The surface that the binder covered on bS6, a protein of the bacterial small ribosomal subunit, comprised a face of β-sheet, the adjoining loops and part of a helix. The binder was a helical miniprotein of 77 residues. All structures and binding outcomes described here came from computation, not measurement.

Target: MKTNYYEHLFIVNAVIDDEEIKATVAKYVDMLKENGCEIDEINEWGIQRLAYEIDGKRSGYYVNLYFTAAGEFIEKLERTERIDDNIMRFMTVKYDNKMKRHRELQKKGAVPEVFPEVEEETEGGSDD

Starting binder: NSREARETYMISMRRHVRKEYAPFFVVRLSYMLKHAELSEEERRLYEEIKSLLSNKDFDEEKVKEIIKELIEVLRSQ

Folding the sequences together gives this model.
């Protein structure tokens, strides 16, 4: 079975509570694992302002995934996201050899990263 | 180097210009404008691309043209 290296991004509806956001992220990460995908990175970019209003909302929770998968899995992934009310947008990029080489240089710190800082905690400022 | 990384990303963005993908591109462009060391010409082109993508009715072909110009600037530096 032929596999390819993918970058997959999706935006979770930020008006649902934080636990439901995390459950949605976990749903898709588990889906990758259950379908034999080799996960390279999971980057939660957190709440970001949208370029323009989508469904009456001006922000969303951004997630970036890098993984190896069969092309057939991408069809299943995108179909699932398309019908999921918690997913506002998604995008898949298949990497060619040049993009993969660049990705490896980026991981080794030879080139700067080009994504926003990720916030994993959403609760307000108690430090017990 | 960071210029080669920016060129590679811009090539990928040009291939994938669609209205539904703009929110993903704008976040990355905003990060580059904030953190990368950009020439004046490079920065102007990134800002123009970001401005166009922030309009839900943007002209995809116009965006592709400006991305192509930016790629040429990156290659020429």
């Amino acid at each position: 079975m032929k596999t390819n290296y993918y970058e997959h991004l999706f935006i979770v509806n930020a008006v649902i509570d934080d636990e439901e956001i995390k459950a949605t992220v976990a749903k898709y990460v588990d889906m990758l694992k259950e379908n034999g995908c080799e996960i390279d990175e999971i980057n939660e970019w957190g709440i970001q302002r949208l370029a323009y209003e989508i469904d009456g909302k001006r922000s969303g929770y951004y997630v970036n995934l890098y993984f190896t998968a069969a092309g057939e899995f991408i069809e299943k992934l995108e179909r699932t996201e398309r019908i999921d009310d918690n997913i506002m947008r998604f995008m898949t990029v298949k990497y060619d050899n040049k993009m993969k080489r660049h990705r490896e240089l980026q991981k080794k710190g030879a080139v700067p990263e080009v994504f926003p800082e990720v916030e994993e905690e959403t609760e307000g400022g108690s430090d017990d | 180097n960071s210029r080669e990384a920016r060129e590679t990303y811009m090539i990928s963005m040009r291939r994938h210009v669609r209205k539904e993908y703009a929110p993903f591109f704008v976040v990355r462009l905003s990060y580059m404008l904030k953190h990368a060391e950009l020439s004046e010409e490079e920065r102007r082109l990134y800002e123009e691309i970001k401005s166009l993508l922030s309009n839900k009715d943007f002209d995809e072909e116009k965006v592709k043209e400006i991305i192509k110009e930016l790629i040429e600037v990156l290659r020429s530096q």

The binder's second helix lay against the sheet, while its first reached the target's helix around Met99 and His102. Each round was built on and compared with the reference, the best design so far, which at first was the starting binder.

Round 1 combined V27M and R28F in the second helix, and predicted affinity decreased sharply. Met27 kept valine's contacts with the target's Trp45, Gln48 and Tyr62. Phe28, however, held neither arginine's salt bridge to target Glu7 nor its contact with Trp45. Losing the charge pair was a plausible cause, though the substitutions were not tested separately.

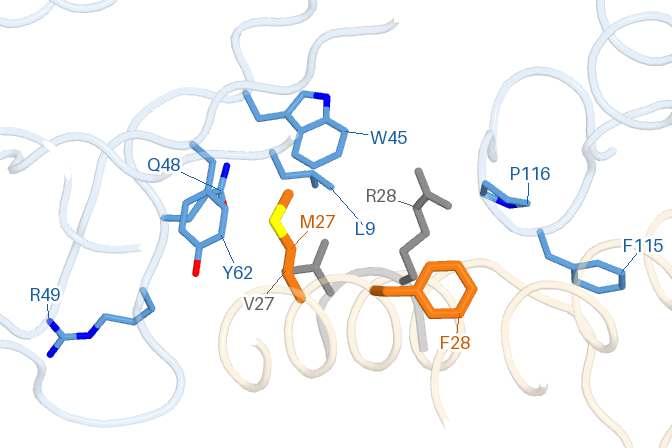
V27M and R28F near target Trp45, Gln48 and Tyr62, with old side chains gray, new ones orange and target residues blue. Each close-up shows one of several predicted models, with close polar atoms joined by dashes; the discussion ignores those that don't recur across predictions.

In round 2, E4A in the first helix, E20L in the second and K56R in a loop were together predicted to be highly damaging. Glu4 had rested against target His102 and Lys56 against Tyr52, while Glu20 had grazed Tyr52 and Arg89. The variant could not be placed reliably on the target, so no single substitution could be blamed.

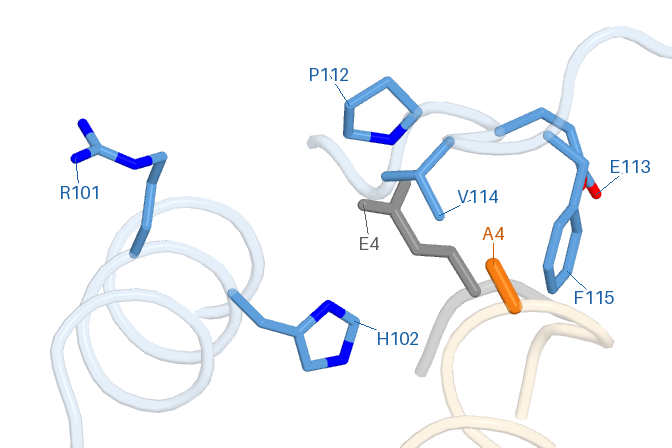
E4A near target Arg101 and His102.

Round 3 introduced F24T in the second helix, and the modelled interaction became much weaker. Phe24 had nestled among the target's Leu9, Phe10, Ile11, Tyr62, Arg89, Phe90 and Met91. With threonine, no dependable binding position emerged. A small, polar side chain probably could not fill this largely hydrophobic site as the ring had.

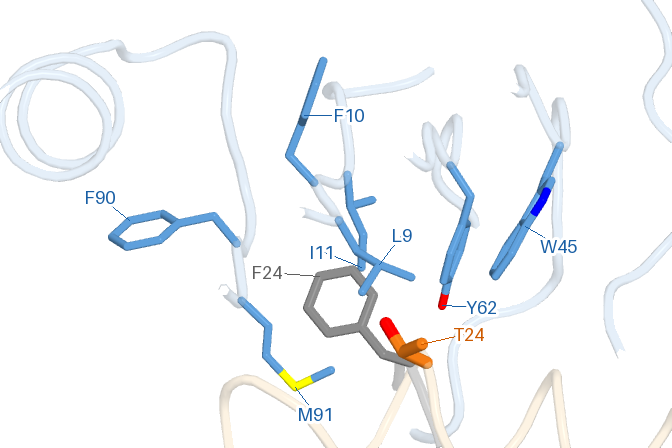
F24T overlaid on the earlier design's pose, among target Leu9, Ile11, Tyr62 and Met91.

The pair in round 4, E7D in the first helix and Y21L in the second, was expected to hurt severely. The binder's Glu7 had no persistent partner, but its Tyr21 had lain against target Met91. Aromatic rings pair well with methionine, which made Y21L the likelier culprit, although the variant's placement was too uncertain to confirm this.

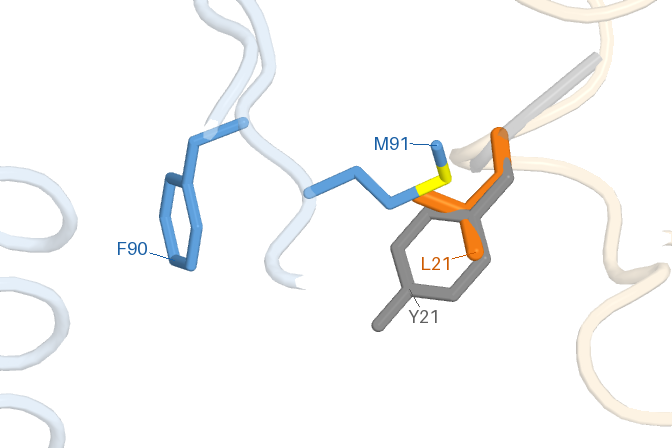
Y21L beside target Phe90 and Met91.

With V26R in the second helix, round 5 brought a large decrease in predicted affinity. Arginine still touched target Ala51, as valine had, and binder His16 gained contact with Met91. Elsewhere, the binder's Ser2, Glu4 and Met32 lost their hold on target Pro112, His102 and Val114, respectively. A positive charge may have been unwelcome so near target Arg49.

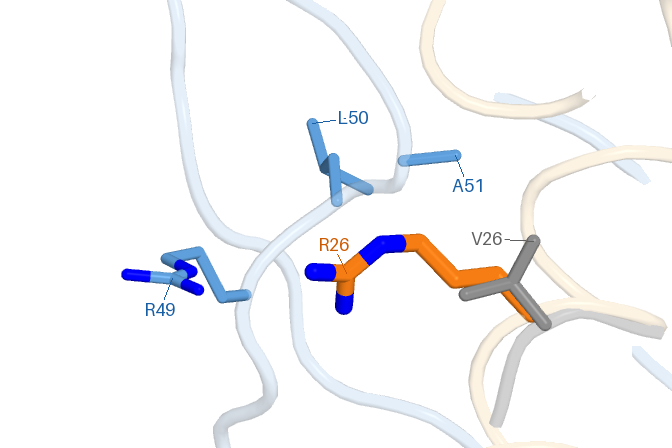
V26R beside target Arg49, Leu50 and Ala51.

Round 6 paired N1K at the binder's N-terminus with V26L, and both together were predicted to be tolerated, with no real gain. Asn1 had brushed target His102 and Val111, and lysine brushed only Val111. Leu26 met target Ala51 more lightly than valine, while binder Lys19 and Pro23 lost their contacts with Tyr52. The reference was retained.

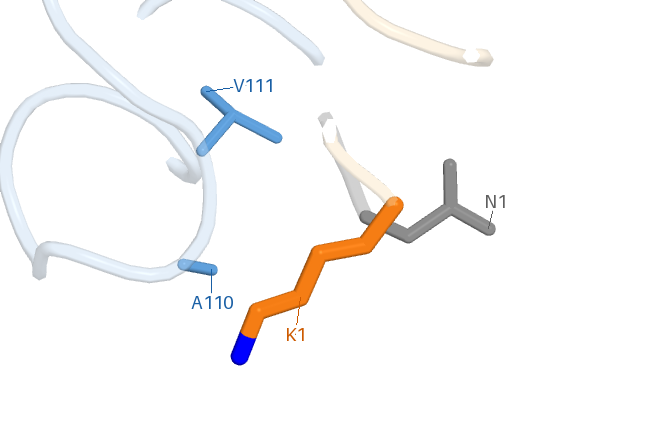
N1K near target Ala110 and Val111.

In round 7, H16Y in the first helix and V26W in the second increased predicted affinity. Tyr16 settled against target Val93, which histidine had only skimmed, and Trp26 extended valine's contact with Ala51 to Arg49. The larger rings presumably buried more surface, offsetting the contacts that binder Ser2 and Met32 lost, but their separate shares were unknown. Both were carried into the new reference.

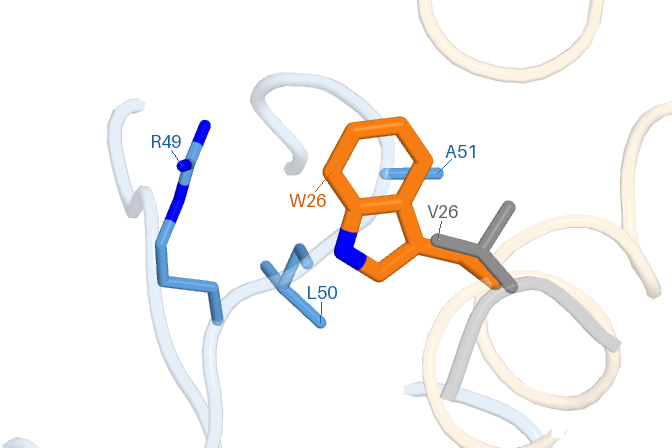
V26W beside target Arg49, Leu50 and Ala51.

Round 8 made the substitutions E4P, Y16A and F24M, and the modelled interaction weakened greatly. No trustworthy complex was obtained. Glu4 had only lightly touched target His102, but proline can disturb a helix. Alanine removed the ring beside target Val93, and methionine put a flexible chain where Phe24's flat ring had been. Any of these could have contributed.

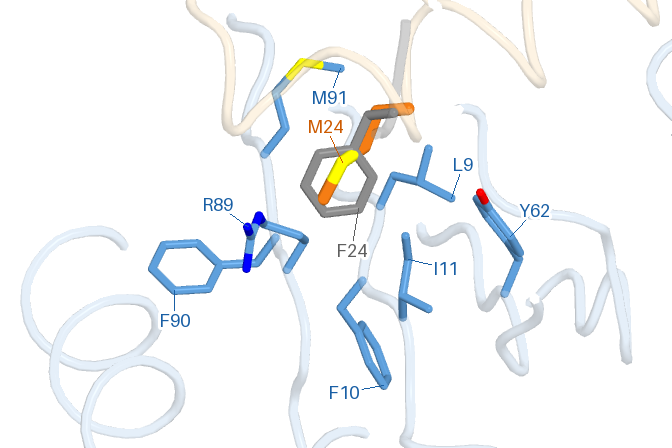
F24M among target Leu9, Ile11, Tyr62 and Met91.

E20K and R28L, both in the second helix, were predicted to be very damaging in round 9. In the reference, Glu20 made a backbone hydrogen bond with target Arg89, and Arg28 paired with target Glu7. The variant's position was unresolved, but placing a positive charge near Arg89 and removing one near Glu7 were both plausibly unfavorable.

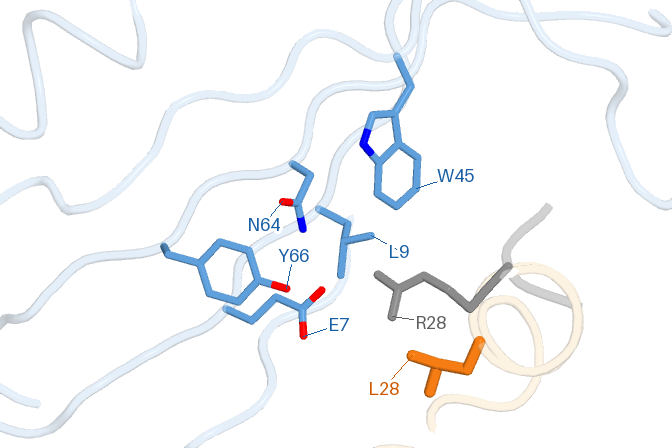
R28L overlaid on the earlier design's pose, near target Glu7 and Trp45.

Round 10 tested S54M in the third helix, and predicted affinity stayed about level. Serine and methionine alike made only glancing contact with target Ala51 and Tyr52. The longer side chain apparently found nothing more to grip, and it was not kept.

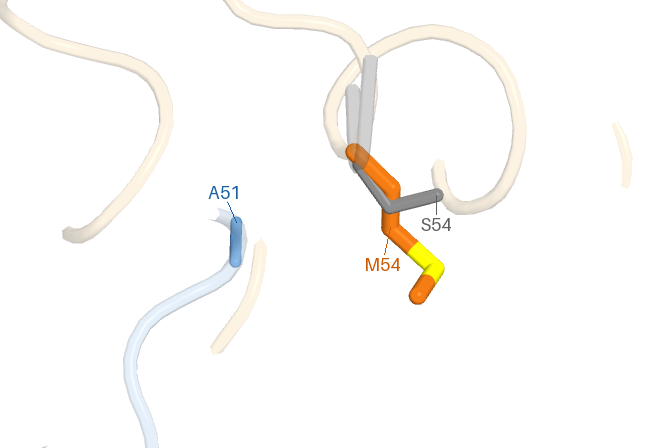
S54M near target Ala51.

V17L, in the loop between the first two helices, was predicted to be advantageous in round 11. Neither valine nor leucine had lasting contact with the target, but binder Trp26 now also reached target Leu50. Leucine may have adjusted how the helices sat together, an indirect effect that the contacts could not establish. This design became the reference.

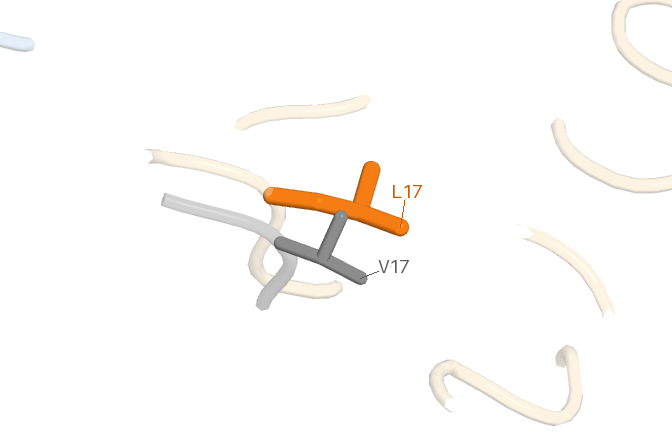
V17L, with no target residue close enough to be drawn.

In round 12, E20Q alone lowered predicted affinity steeply. Glu20 had made the backbone hydrogen bond with target Arg89, whereas the glutamine variant found no convincing place on the target. Because the two side chains are nearly the same size, the negative charge seemed to matter, perhaps through attraction to Arg89. That reading also fitted the earlier leucine and lysine variants.

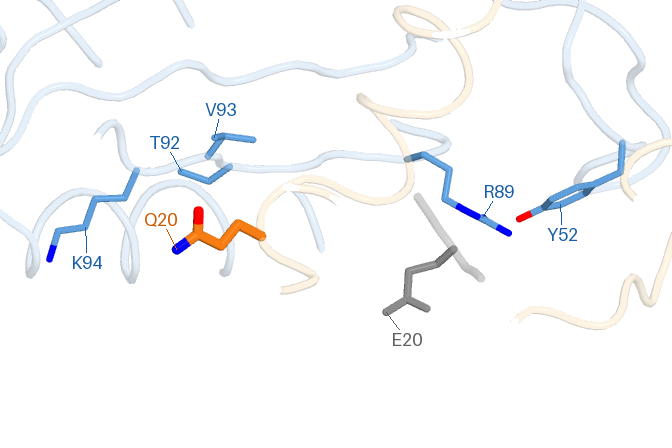
E20Q overlaid on the earlier design's pose, near target Tyr52 and Arg89.

Round 13 returned to S54M, now in the presence of Leu17, and the modelled interaction was essentially unchanged. Methionine again did no more than serine at the fringe of target Ala51 and Tyr52, so Ser54 stayed.

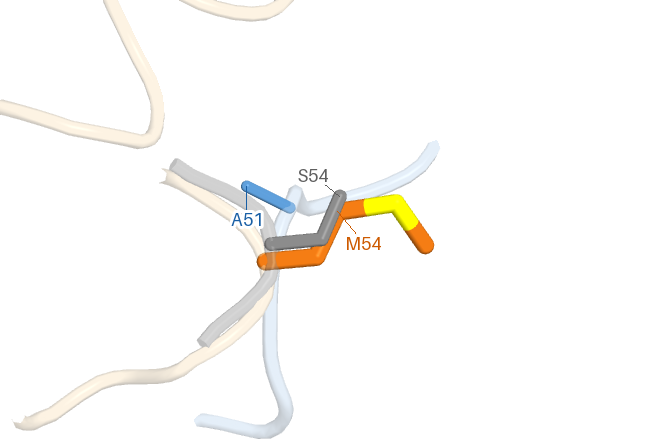
S54M beside target Ala51.

The substitution in round 14, V27K, was expected to hurt binding badly. Lysine formed a hydrogen bond with target Gln48 but gave up valine's contacts with Trp45 and Tyr62, and binder Arg28 also slipped off Trp45. The polar bond was probably poor compensation for nonpolar packing against those rings.

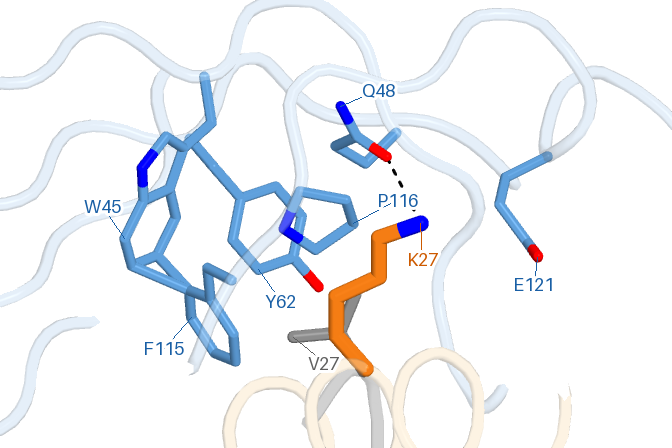
V27K near target Trp45, Gln48 and Tyr62.

Round 15 joined Y21A and V27N with E72K in the fourth helix, and predicted affinity fell far below the reference. The model gave no firm placement. Glu72 had not engaged the target, so suspicion fell on removing the ring beside target Met91 and on putting a polar amide against Trp45 and Tyr62.

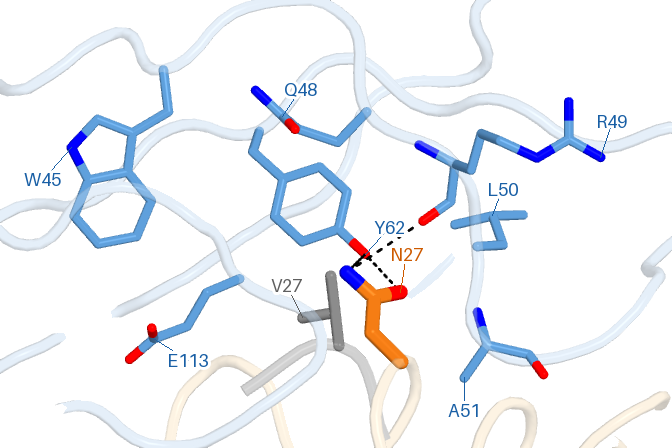
V27N near target Trp45, Gln48 and Tyr62.

A5Y and R14Y, both in the first helix, were predicted to be neutral in round 16. Ala5 had just reached target His102 and Val111, whereas Tyr5 lay firmly against His102 and Val114. Position 14 had no regular partner before or after. The contacts did not explain why the added packing brought no benefit, and neither substitution was kept.

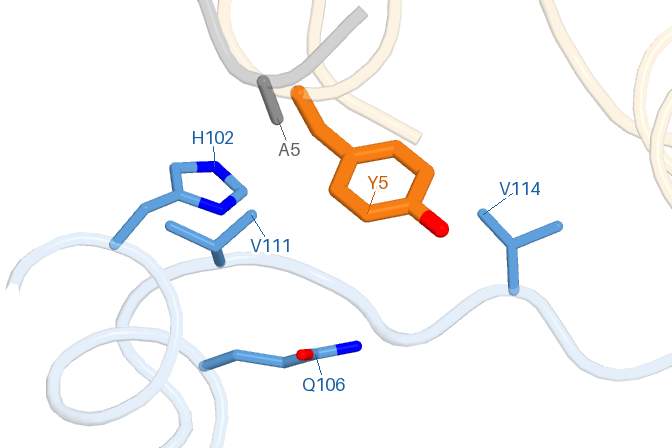
A5Y near target His102, Val111 and Val114.

Round 17 combined E4D with H35Y in the second helix and Y46I in the third, and the modelled interaction grew stronger. Asp4 exchanged glutamate's contact with target His102 for a salt bridge to Lys98, and binder Thr8 regained contact with target Met99. Positions 35 and 46 stayed clear of the interface. The new charge pair was an attractive explanation, but it was not isolated, and all three substitutions were kept.

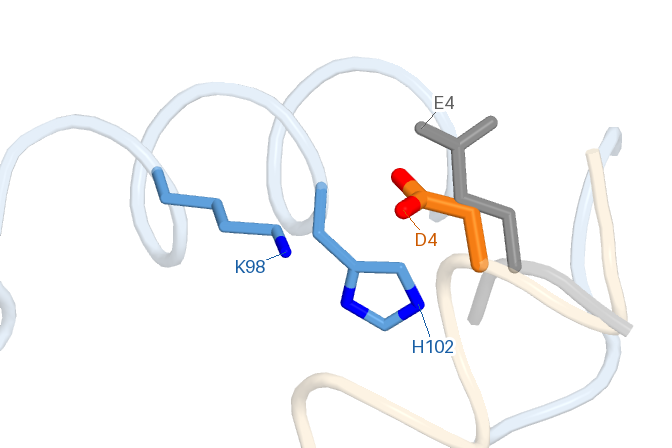
E4D near target Lys98 and His102.

This design was the best overall. It carried E4D, H16Y, V17L, V26W, H35Y and Y46I, with a confidently modelled interface and a predicted affinity far above that of the starting binder.

Final binder: NSRDARETYMISMRRYLRKEYAPFFWVRLSYMLKYAELSEEERRLIEEIKSLLSNKDFDEEKVKEIIKELIEVLRSQ

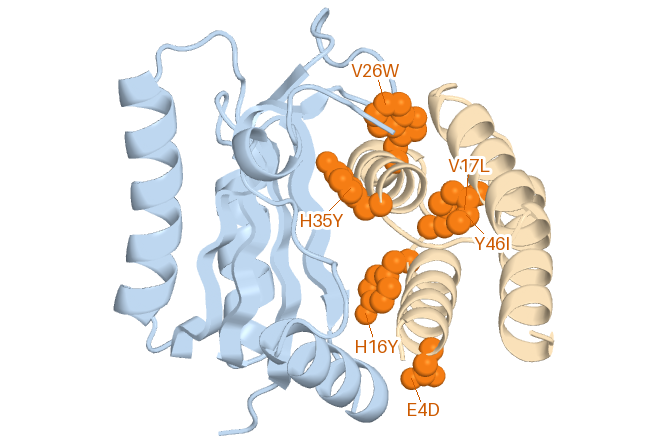
The final complex, with the target pale blue, the binder pale orange and side chains that differ from the start as orange spheres.

The predictions favored a hydrophobic center on the binder's second helix: Phe24 in the site around target Leu9, Ile11 and Met91, and a compact, nonpolar Val27 against Trp45 and Tyr62. Binder rings surrounded this center, with Tyr21 and Phe25 on target Met91, Trp26 along Arg49 to Ala51, Tyr16 on Val93, and Tyr31 on Val114 and Phe115. Leucine was preferred to valine at binder position 17, away from the interface.

The predictions also favored complementary charges, with binder Glu20 near target Arg89, Arg28 opposite Glu7, and Asp4 opposite Lys98, though only Glu20 was tested alone. They argued most directly against a small polar residue at binder position 24, a neutral amide at 20, and a positive charge at 26 or 27. Added bulk at the edge of the interface, as at position 54, brought no predicted gain.